Biochemist: Which surface does this nanobody cover on its target, the lipoprotein SmpA/OmlA domain-containing protein of Chryseobacterium sp. Leaf180?

The target is: MDAIHDRQFEKVKKGMNISECRNILGEPDESKIFDNYIMDVYYYFPMAEARFFYSQKDRKLRTTWRTDCD

The starting nanobody is: DVQLVESGGGLVQPGGSLRLSCAYSGSTFSVRIVDWYRQAPGKERELVAGIFINRGGYADSTNYADSVKGRFTISRDSAKNTVYLQMNSLKPEDTAVYYCNAIVFGRRSDGEYWGQGTQVTVSS

This is the structural model for those sequences.
Amino acid sequence: MDAIHDRQFEKVKKGMNISECRNILGEPDESKIFDNYIMDVYYYFPMAEARFFYSQKDRKLRTTWRTDCD
Amino acid sequence: DVQLVESGGGLVQPGGSLRLSCAYSGSTFSVRIVDWYRQAPGKERELVAGIFINRGGYADSTNYADSVKGRFTISRDSAKNTVYLQMNSLKPEDTAVYYCNAIVFGRRSDGEYWGQGTQVTVSS
């Protein structure tokens, strides 16, 4: 994951609305709906990804996951 | 497939404690989020606590509903594929069926799985 993507991700905080996050991050490459979450997925060259989990109830960011955490 | 089994529920007096367990089995290498929910009769299911499982030496991330902060603690034993919910200072309003939920990802397919629930009753 490169330094440009790291700077974008640092601007996104728990509790931000999905619309605010998408304005910063851009439209997700994929978005999936689970019973309790909306999951946005962003892919980065060459094989990295980040996932953003928003609560279904209030649509606010709960947590994130990035490839270097796996 | 991932299977979830909750245990540790029971009857306890106000002020007491219980520890719930959520053991996950099957294709467990992709389990990334484990949440505890609860549902009392006639109420909506609500999030109680969640844990995001990190690998490679990074610390897990946890979150809690405001109503349980300071009383409940979620934790994980990676060697046992088990997530715990330590519930202290229990109140009658904590009475509910508690459900474990797991989200798997990081492979070609993503999935969401529920346990069958364990009853917690807090009563005098």
């Amino acid at each position: 994951m490169d330094a440009i993507h790291d700077r974008q991700f640092e601007k996104v905080k728990k509790g931000m609305n999905i619309s605010e996050c998408r304005n910063i991050l851009g439209e997700p490459d994929e978005s999936k709906i689970f019973d309790n979450y909306i999951m946005d997925v962003y892919y980065y060259f060459p094989m990295a990804e980040a996932r953003f989990f928003y609560s279904q109830k209030d649509r606010k960011l709960r947590t994130t996951w990035r490839t270097d955490c796996d | 497939d991932v299977q979830l089994v909750e245990s540790g529920g029971g009857l306890v007096q106000p002020g007491g404690s219980l520890r719930l367990s959520c053991a996950y089995s099957g294709s467990t290498f992709s389990v990334r989020i484990v949440d505890w929910y609860r549902q009392a009769p006639g109420k909506e299911r609500e999030l109680v606590a969640g844990i995001f499982i990190n690998r490679g030496g990074y610390a897990d991330s946890t979150n809690y509903a405001d109503s349980v902060k300071g009383r409940f603690t979620i934790s994980r034993d990676s060697a046992k594929n088990t997530v715990y919910l330590q519930m202290n200072s229990l109140k009658p309003e904590d009475t509910a069926v508690y459900y474990c939920n797991a989200i798997v990802f990081g492979r070609r397919s993503d999935g969401e799985y529920w346990g069958q629930g364990t009853q917690v009753t807090v009563s005098s």

Structural biologist: It covers strands bearing the target's aromatic Y37, F53 and W65 and basic R51 and R62, plus a loop carrying F34, D35 and N36. All structures here are computed, and every effect rests on a prediction model's scoring of the interface, not on measurement. Numbering is sequential along each chain, with no antibody scheme.

Biochemist: Taking the best design so far as the parent, what does I33->F/D35->E/G106->T do to the binder?

Structural biologist: Predicted affinity is higher, and this mutant becomes the parent. The larger F33 keeps isoleucine's contacts with target Y37 and F53 and also reaches T63. E35 lies against target Y37 while preserving the hydrogen bond to it, and the T106 backbone bonds to target R51, which glycine only grazed. Any of the three may contribute.

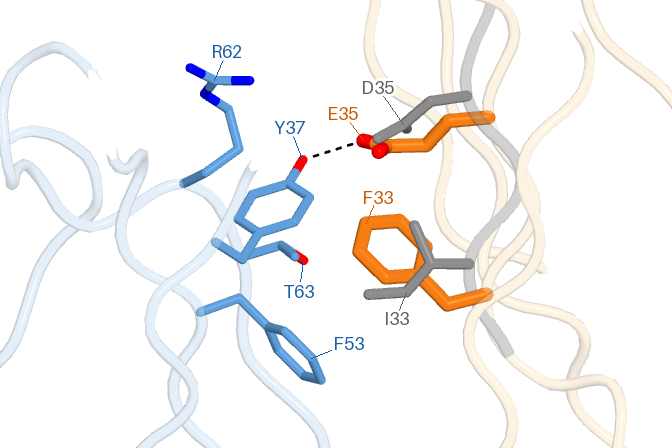
I33->F/D35->E near target Y37, F53, R62 and T63, with old side chains gray, new ones orange and target residues blue. These views use one predicted model apiece and draw its polar contacts as dashes; some don't hold up in repeat predictions, and the text doesn't count them.

Biochemist: What about Y58->D/D110->T?

Structural biologist: It is far inferior by the score. In the parent, Y58 rests on target C69, while D110 touches target K32 and M39 and forms a salt bridge with R51. The mutant cannot be placed reliably, so its contacts are unknown.

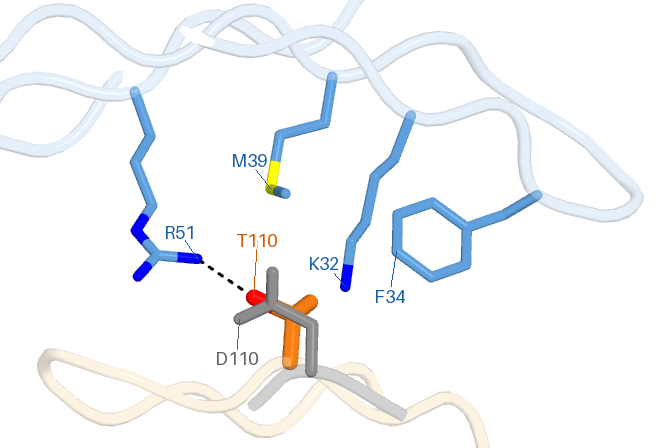
D110->T beside target K32, F34, M39 and R51.

Biochemist: And F33->L/I103->V?

Structural biologist: The modelled interface deteriorates sharply, leaving no dependable pose. The parent's F33 meets target Y37, F53 and T63, and its I103 meets target F34. Both replacements stay hydrophobic but shrink, so they may fill this aromatic surface less well.

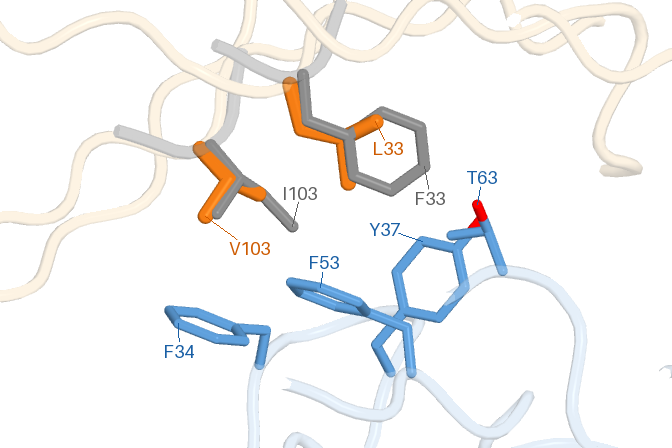
F33->L/I103->V with target F34, Y37, F53 and T63.

Biochemist: How does N54->D/I103->L fare?

Structural biologist: Predicted affinity is lower. Binder position 54 has no consistent partner either way. L103 keeps target F34 and adds F53, but binder R32 loses target W65 and binder D110 loses target M39, which may outweigh that gain.

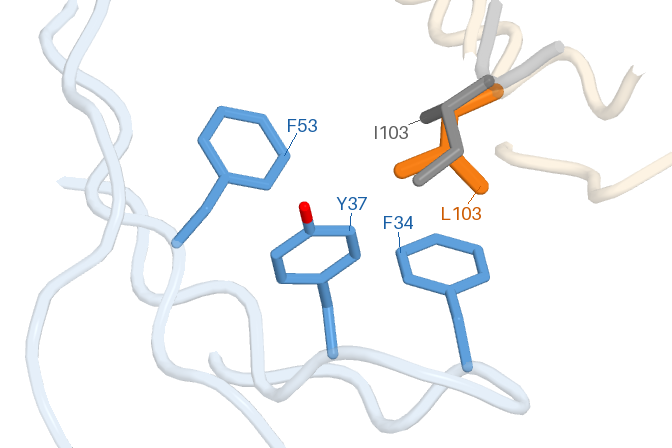
I103->L among target F34, Y37 and F53.

Biochemist: What happens with V31->D/I103->L/D110->T?

Structural biologist: The modelled interface improves greatly, and all three are carried forward. D31 touches and hydrogen-bonds to target W65, where valine had no steady contact. L103 trades target F34 for Y37 and F53. T110 replaces the salt bridge to target R51 with a hydrogen bond and lies against F34 and F53, rings that plausibly suit threonine's methyl group.

The binder also shifts: its S109 backbone gains a bond to target R51, and its F33 leaves target Y37 and F53. Since L103 and T110 each appeared in a losing mutant, their value probably depends on the accompanying replacements.

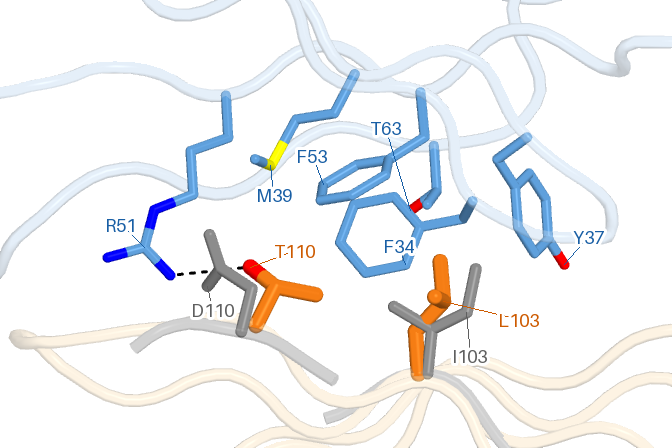
D110->T/I103->L near target F34, Y37, R51 and F53, with the old binder laid onto the new pose.

Biochemist: What of D31->F/N101->H/R107->H?

Structural biologist: That is expected to hurt badly, and no trustworthy pose emerges. Phenylalanine cannot supply D31's side-chain hydrogen bonding toward target W65. The parent's N101 brushes target N36 and Y37, and its R107 backbone bonds to target R51, so several sites could be disturbed.

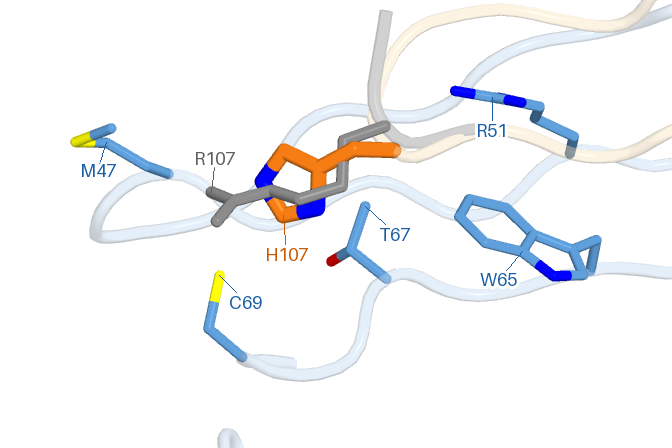
R107->H overlaid on the parent's pose, near target M47, R51, W65 and T67.

Biochemist: And E35->D/N54->P?

Structural biologist: Predicted affinity is much lower. Binder D35 retains the hydrogen bond to target Y37 and the salt bridge to R62, and position 54 still lacks a partner. However, the framework loses hydrogen bonds to target N36, K57 and R62. The shorter acid or the rigid proline may alter how the binder sits.

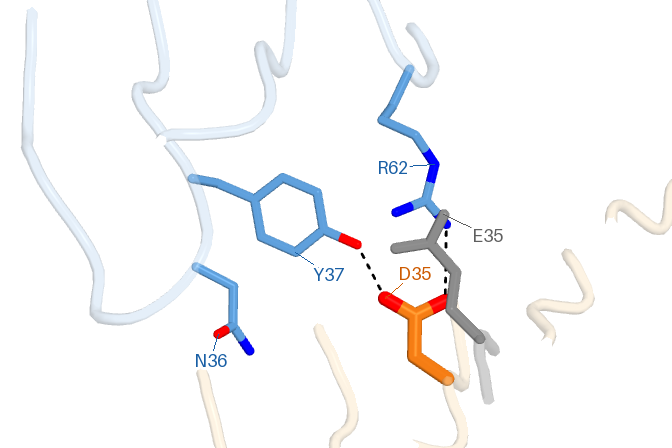
E35->D with target N36, Y37 and R62.

Biochemist: How about N101->T/F105->W/E112->M?

Structural biologist: By the score it is far inferior, and its placement is uncertain. Binder N101 makes only glancing contact, but F105 sits on target F53 and W65, and binder E112 bonds to the backbone of target D35 and N36. Methionine cannot replace those bonds, and tryptophan may be too bulky.

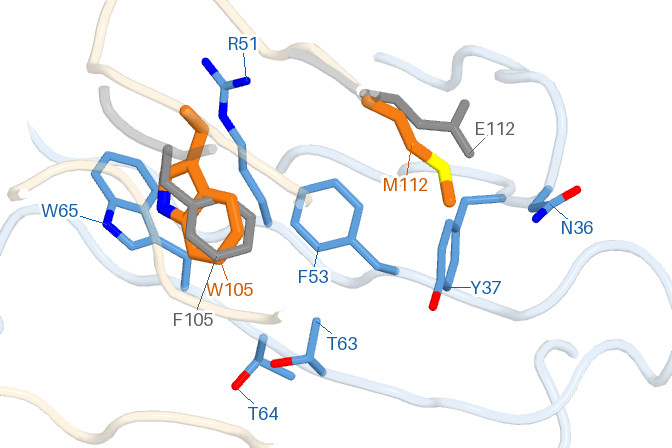
E112->M/F105->W near target N36, Y37, F53 and W65.

Biochemist: What does F29->S/N54->D do?

Structural biologist: It is superior by the score and becomes the parent. One replacement removes an aromatic ring from CDR1 and the other adds a charge to CDR2. Neither position steadily touches the target before or after, so contacts do not explain the gain.

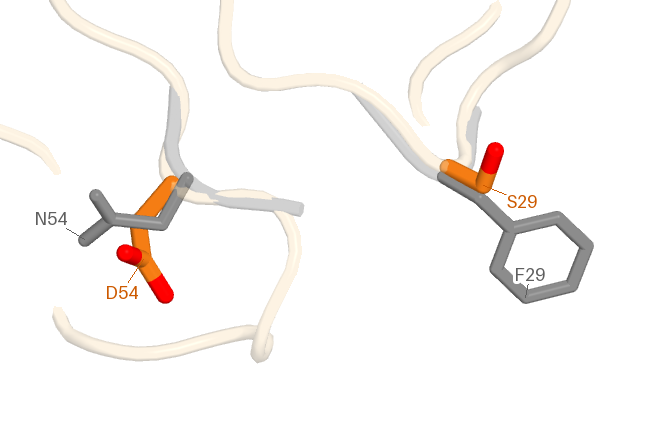
F29->S/N54->D, with no target residue close enough to draw.

Biochemist: And F105->A/T106->V?

Structural biologist: Predicted affinity is far lower, with no credible pose. Alanine removes the CDR3 ring lying on target F53 and W65, probably leaving a gap. Binder T106 bonds to target R51 through its backbone, which valine could also do, though the two effects are not separated.

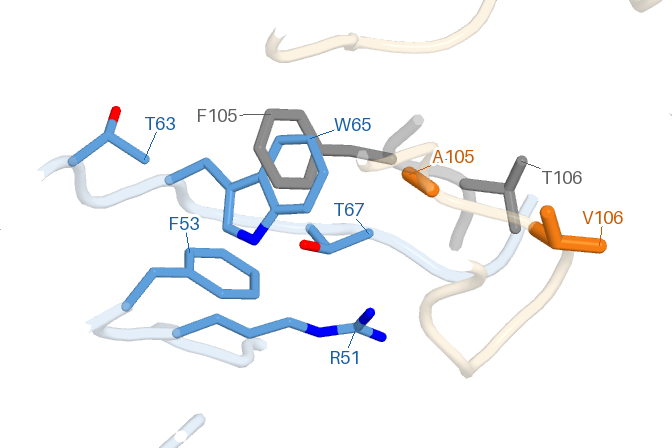
F105->A/T106->V beside target R51, F53 and W65.

Biochemist: What about F33->I/E35->D?

Structural biologist: Restoring these starting residues is expected to hurt greatly. I33 keeps target R62 and T63 and adds Y37, while binder D35 retains both polar links, to target Y37 and R62. The contacts offer no clear explanation, but this shorter acid has now featured in two large setbacks.

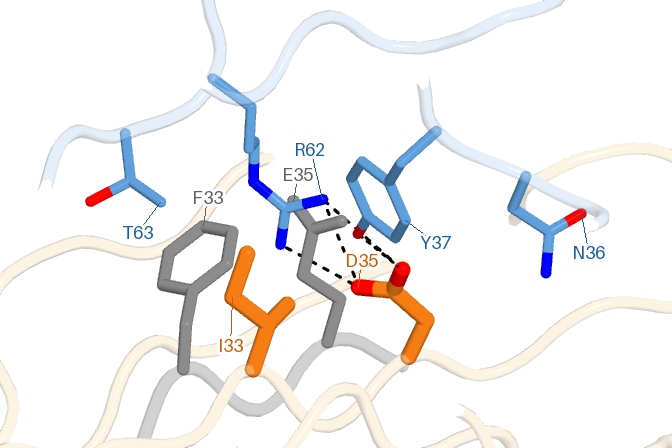
F33->I/E35->D with target N36, Y37, R62 and T63.

Biochemist: How does D31->L/N101->D/T110->D compare?

Structural biologist: The modelled interface deteriorates markedly. L31 loses the hold on target W65, and D101 only skims target N36. D110 forms salt bridges with target K32 and R51 but gives up F53, and hydrogen bonds from binder N63 and R107 disappear. The added charge pairs apparently cannot compensate.

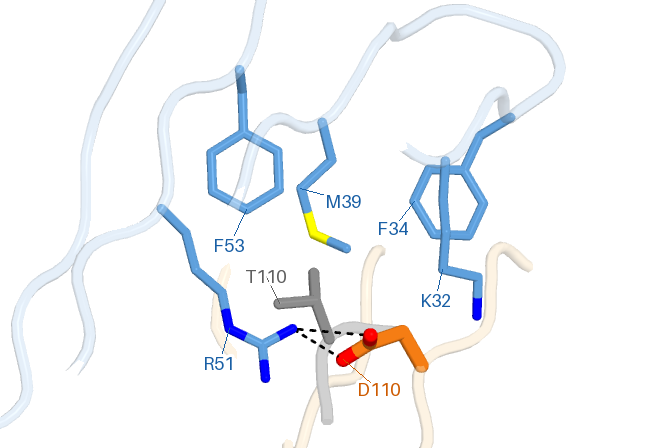
T110->D among target K32, F34, M39, R51 and F53.

Biochemist: And R55->Y/N101->Q/T106->I?

Structural biologist: This mutant is far inferior by the score. Binder position 55 stays unengaged, I106 keeps the backbone bond to target R51, and the longer Q101 gains a hydrogen bond to target Y37. Meanwhile binder Y37 loses packing against target N36, and binder R107 its bond to target R51, possibly contributing to the decline.

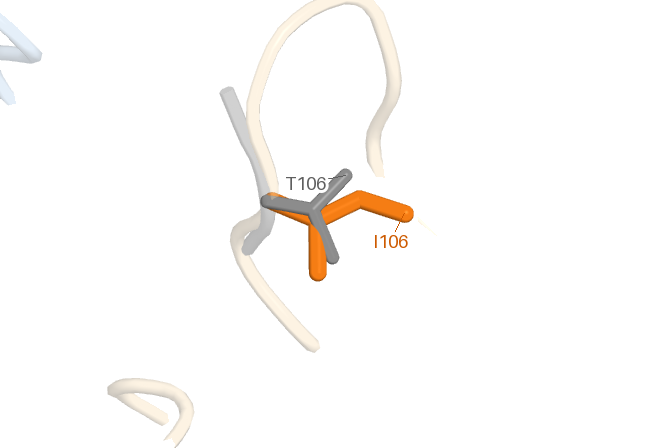
T106->I, with no target residue near enough to show.

Biochemist: What follows from D31->Y/E112->R?

Structural biologist: Much lower predicted affinity, without a reliable pose. Binder E112 lies near the like-charged target D35, so arginine might look attractive. But that glutamate bonds to the backbone of target D35 and N36, and reversing its charge may sacrifice those bonds. Tyrosine could also disrupt D31's bond to target W65.

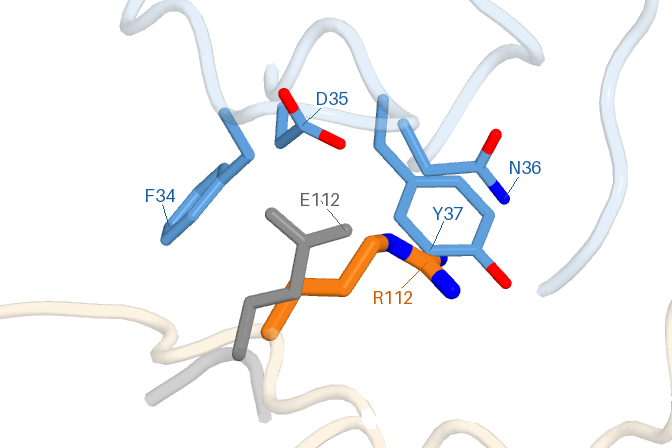
E112->R overlaid on the parent's pose, beside target F34, D35, N36 and Y37.

Biochemist: What about N101->D/R107->F/E112->Q?

Structural biologist: It is expected to hurt. D101 gains hydrogen bonds to target N36 and Y37, and F107 preserves arginine's contacts with target R51 and T67. Neutral Q112 removes the repulsion from target D35 and still bonds to that loop, though no longer to N36's backbone. Binder Y37 also loses packing against target N36, so the loop may fit less snugly.

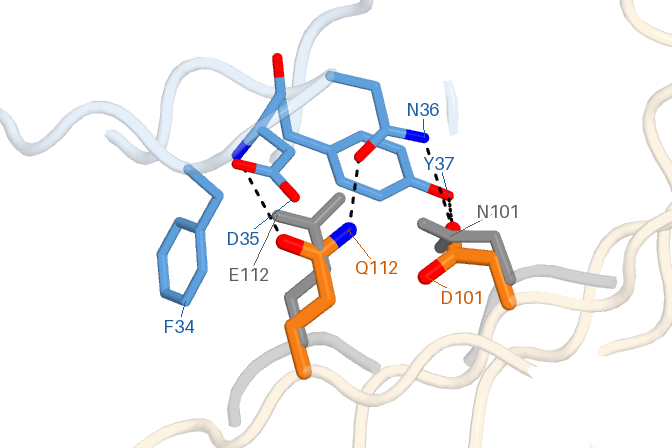
E112->Q/N101->D with target F34, D35, N36 and Y37.

Biochemist: And E35->A/F105->W?

Structural biologist: The modelled interface deteriorates severely, and the pose is unresolved. Alanine cannot make E35's hydrogen bond to target Y37 or its salt bridge to R62. Tryptophan may also crowd target F53 and W65, where phenylalanine fits.

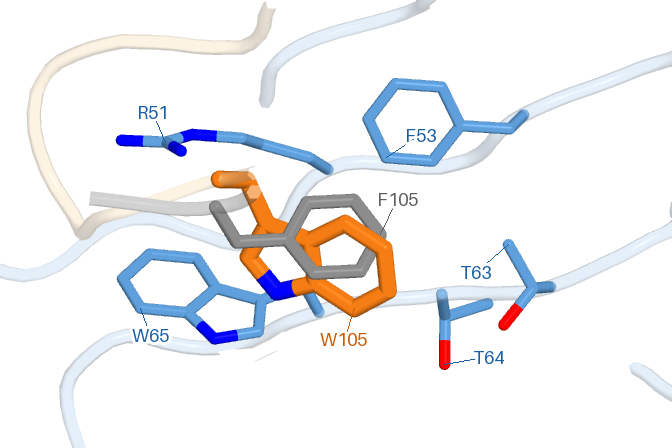
F105->W overlaid on the parent's pose, near target R51, F53, T63 and W65.

Biochemist: How does F33->D/F52->Q/N101->W fare?

Structural biologist: Predicted affinity is far lower, and no convincing placement results. Aspartate puts a charge where F33 leans on target R62 and T63. Binder F52 and N101 touch the target only lightly, but losing one ring and adding a larger one elsewhere could reshape the binding face.

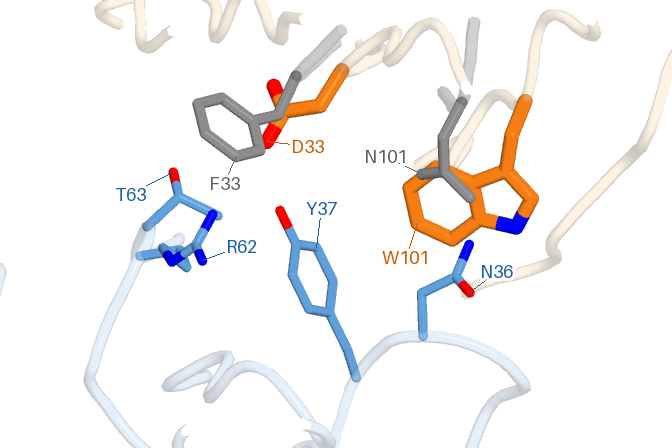
F33->D/N101->W beside target N36, Y37, R62 and T63.

Biochemist: And F52->L/N101->T?

Structural biologist: It is much inferior by the score. Contacts remain marginal, with L52 near target T63 and T101 near target N36 and Y37. Target N36 loses its hydrogen bond to binder Y37 and gains one to binder R45, a rearrangement that hardly explains so large a drop.

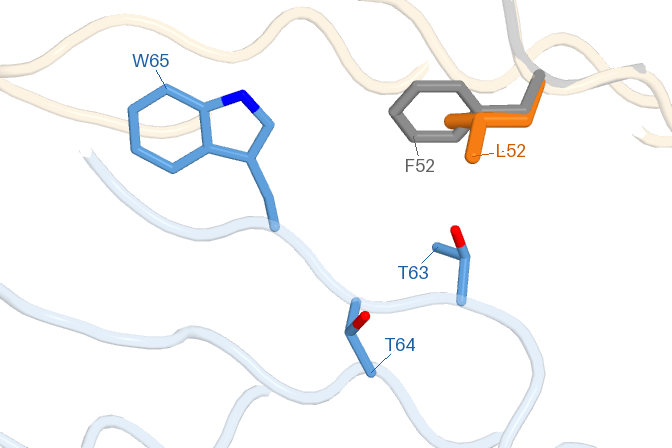
F52->L near target T63, T64 and W65.

Biochemist: Which design is best overall?

Structural biologist: The one carrying F29->S/V31->D/I33->F/D35->E/N54->D/I103->L/G106->T/D110->T. Its predicted affinity is far higher than the starting nanobody's, and its interface is modelled with confidence.

Its sequence is: DVQLVESGGGLVQPGGSLRLSCAYSGSTSSDRFVEWYRQAPGKERELVAGIFIDRGGYADSTNYADSVKGRFTISRDSAKNTVYLQMNSLKPEDTAVYYCNALVFTRRSTGEYWGQGTQVTVSS

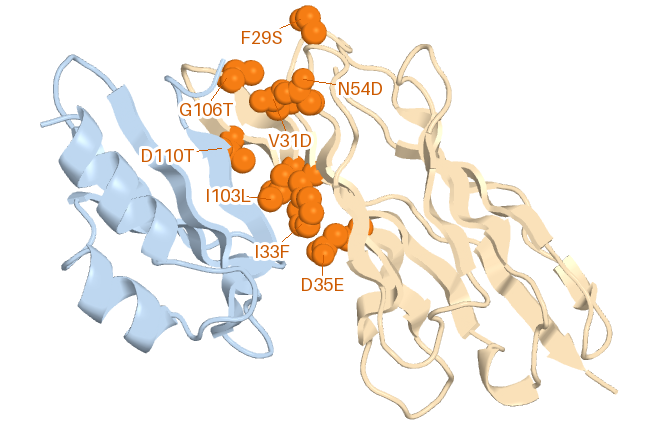
The whole final complex, with the target pale blue, the binder pale orange and side chains that differ from the start as orange spheres.

Biochemist: So what does this target want from a binder?

Structural biologist: The predictions favor hydrophobic side chains of fitting size on its strands: binder L103 and F105 across target Y37, F53 and W65, and binder F33 against target R62 and T63. Around these they favor three binder acids: D31 for target W65, E35 for target Y37 and R62, and E112 for the backbone of target D35 and N36. Target R51 is held by the CDR3 backbone at 106, 107 and 109 and by the small, neutral T110, while the framework engages target D35, N36, K57 and R62.

On the binder, they disfavor shortening E35, resizing F105, or replacing D31, F33, E112 or even the lightly engaged N101. Those replacements always came with others, so each warning is an inference. An extra salt bridge or hydrogen bond is no assurance of higher predicted affinity when existing contacts give way.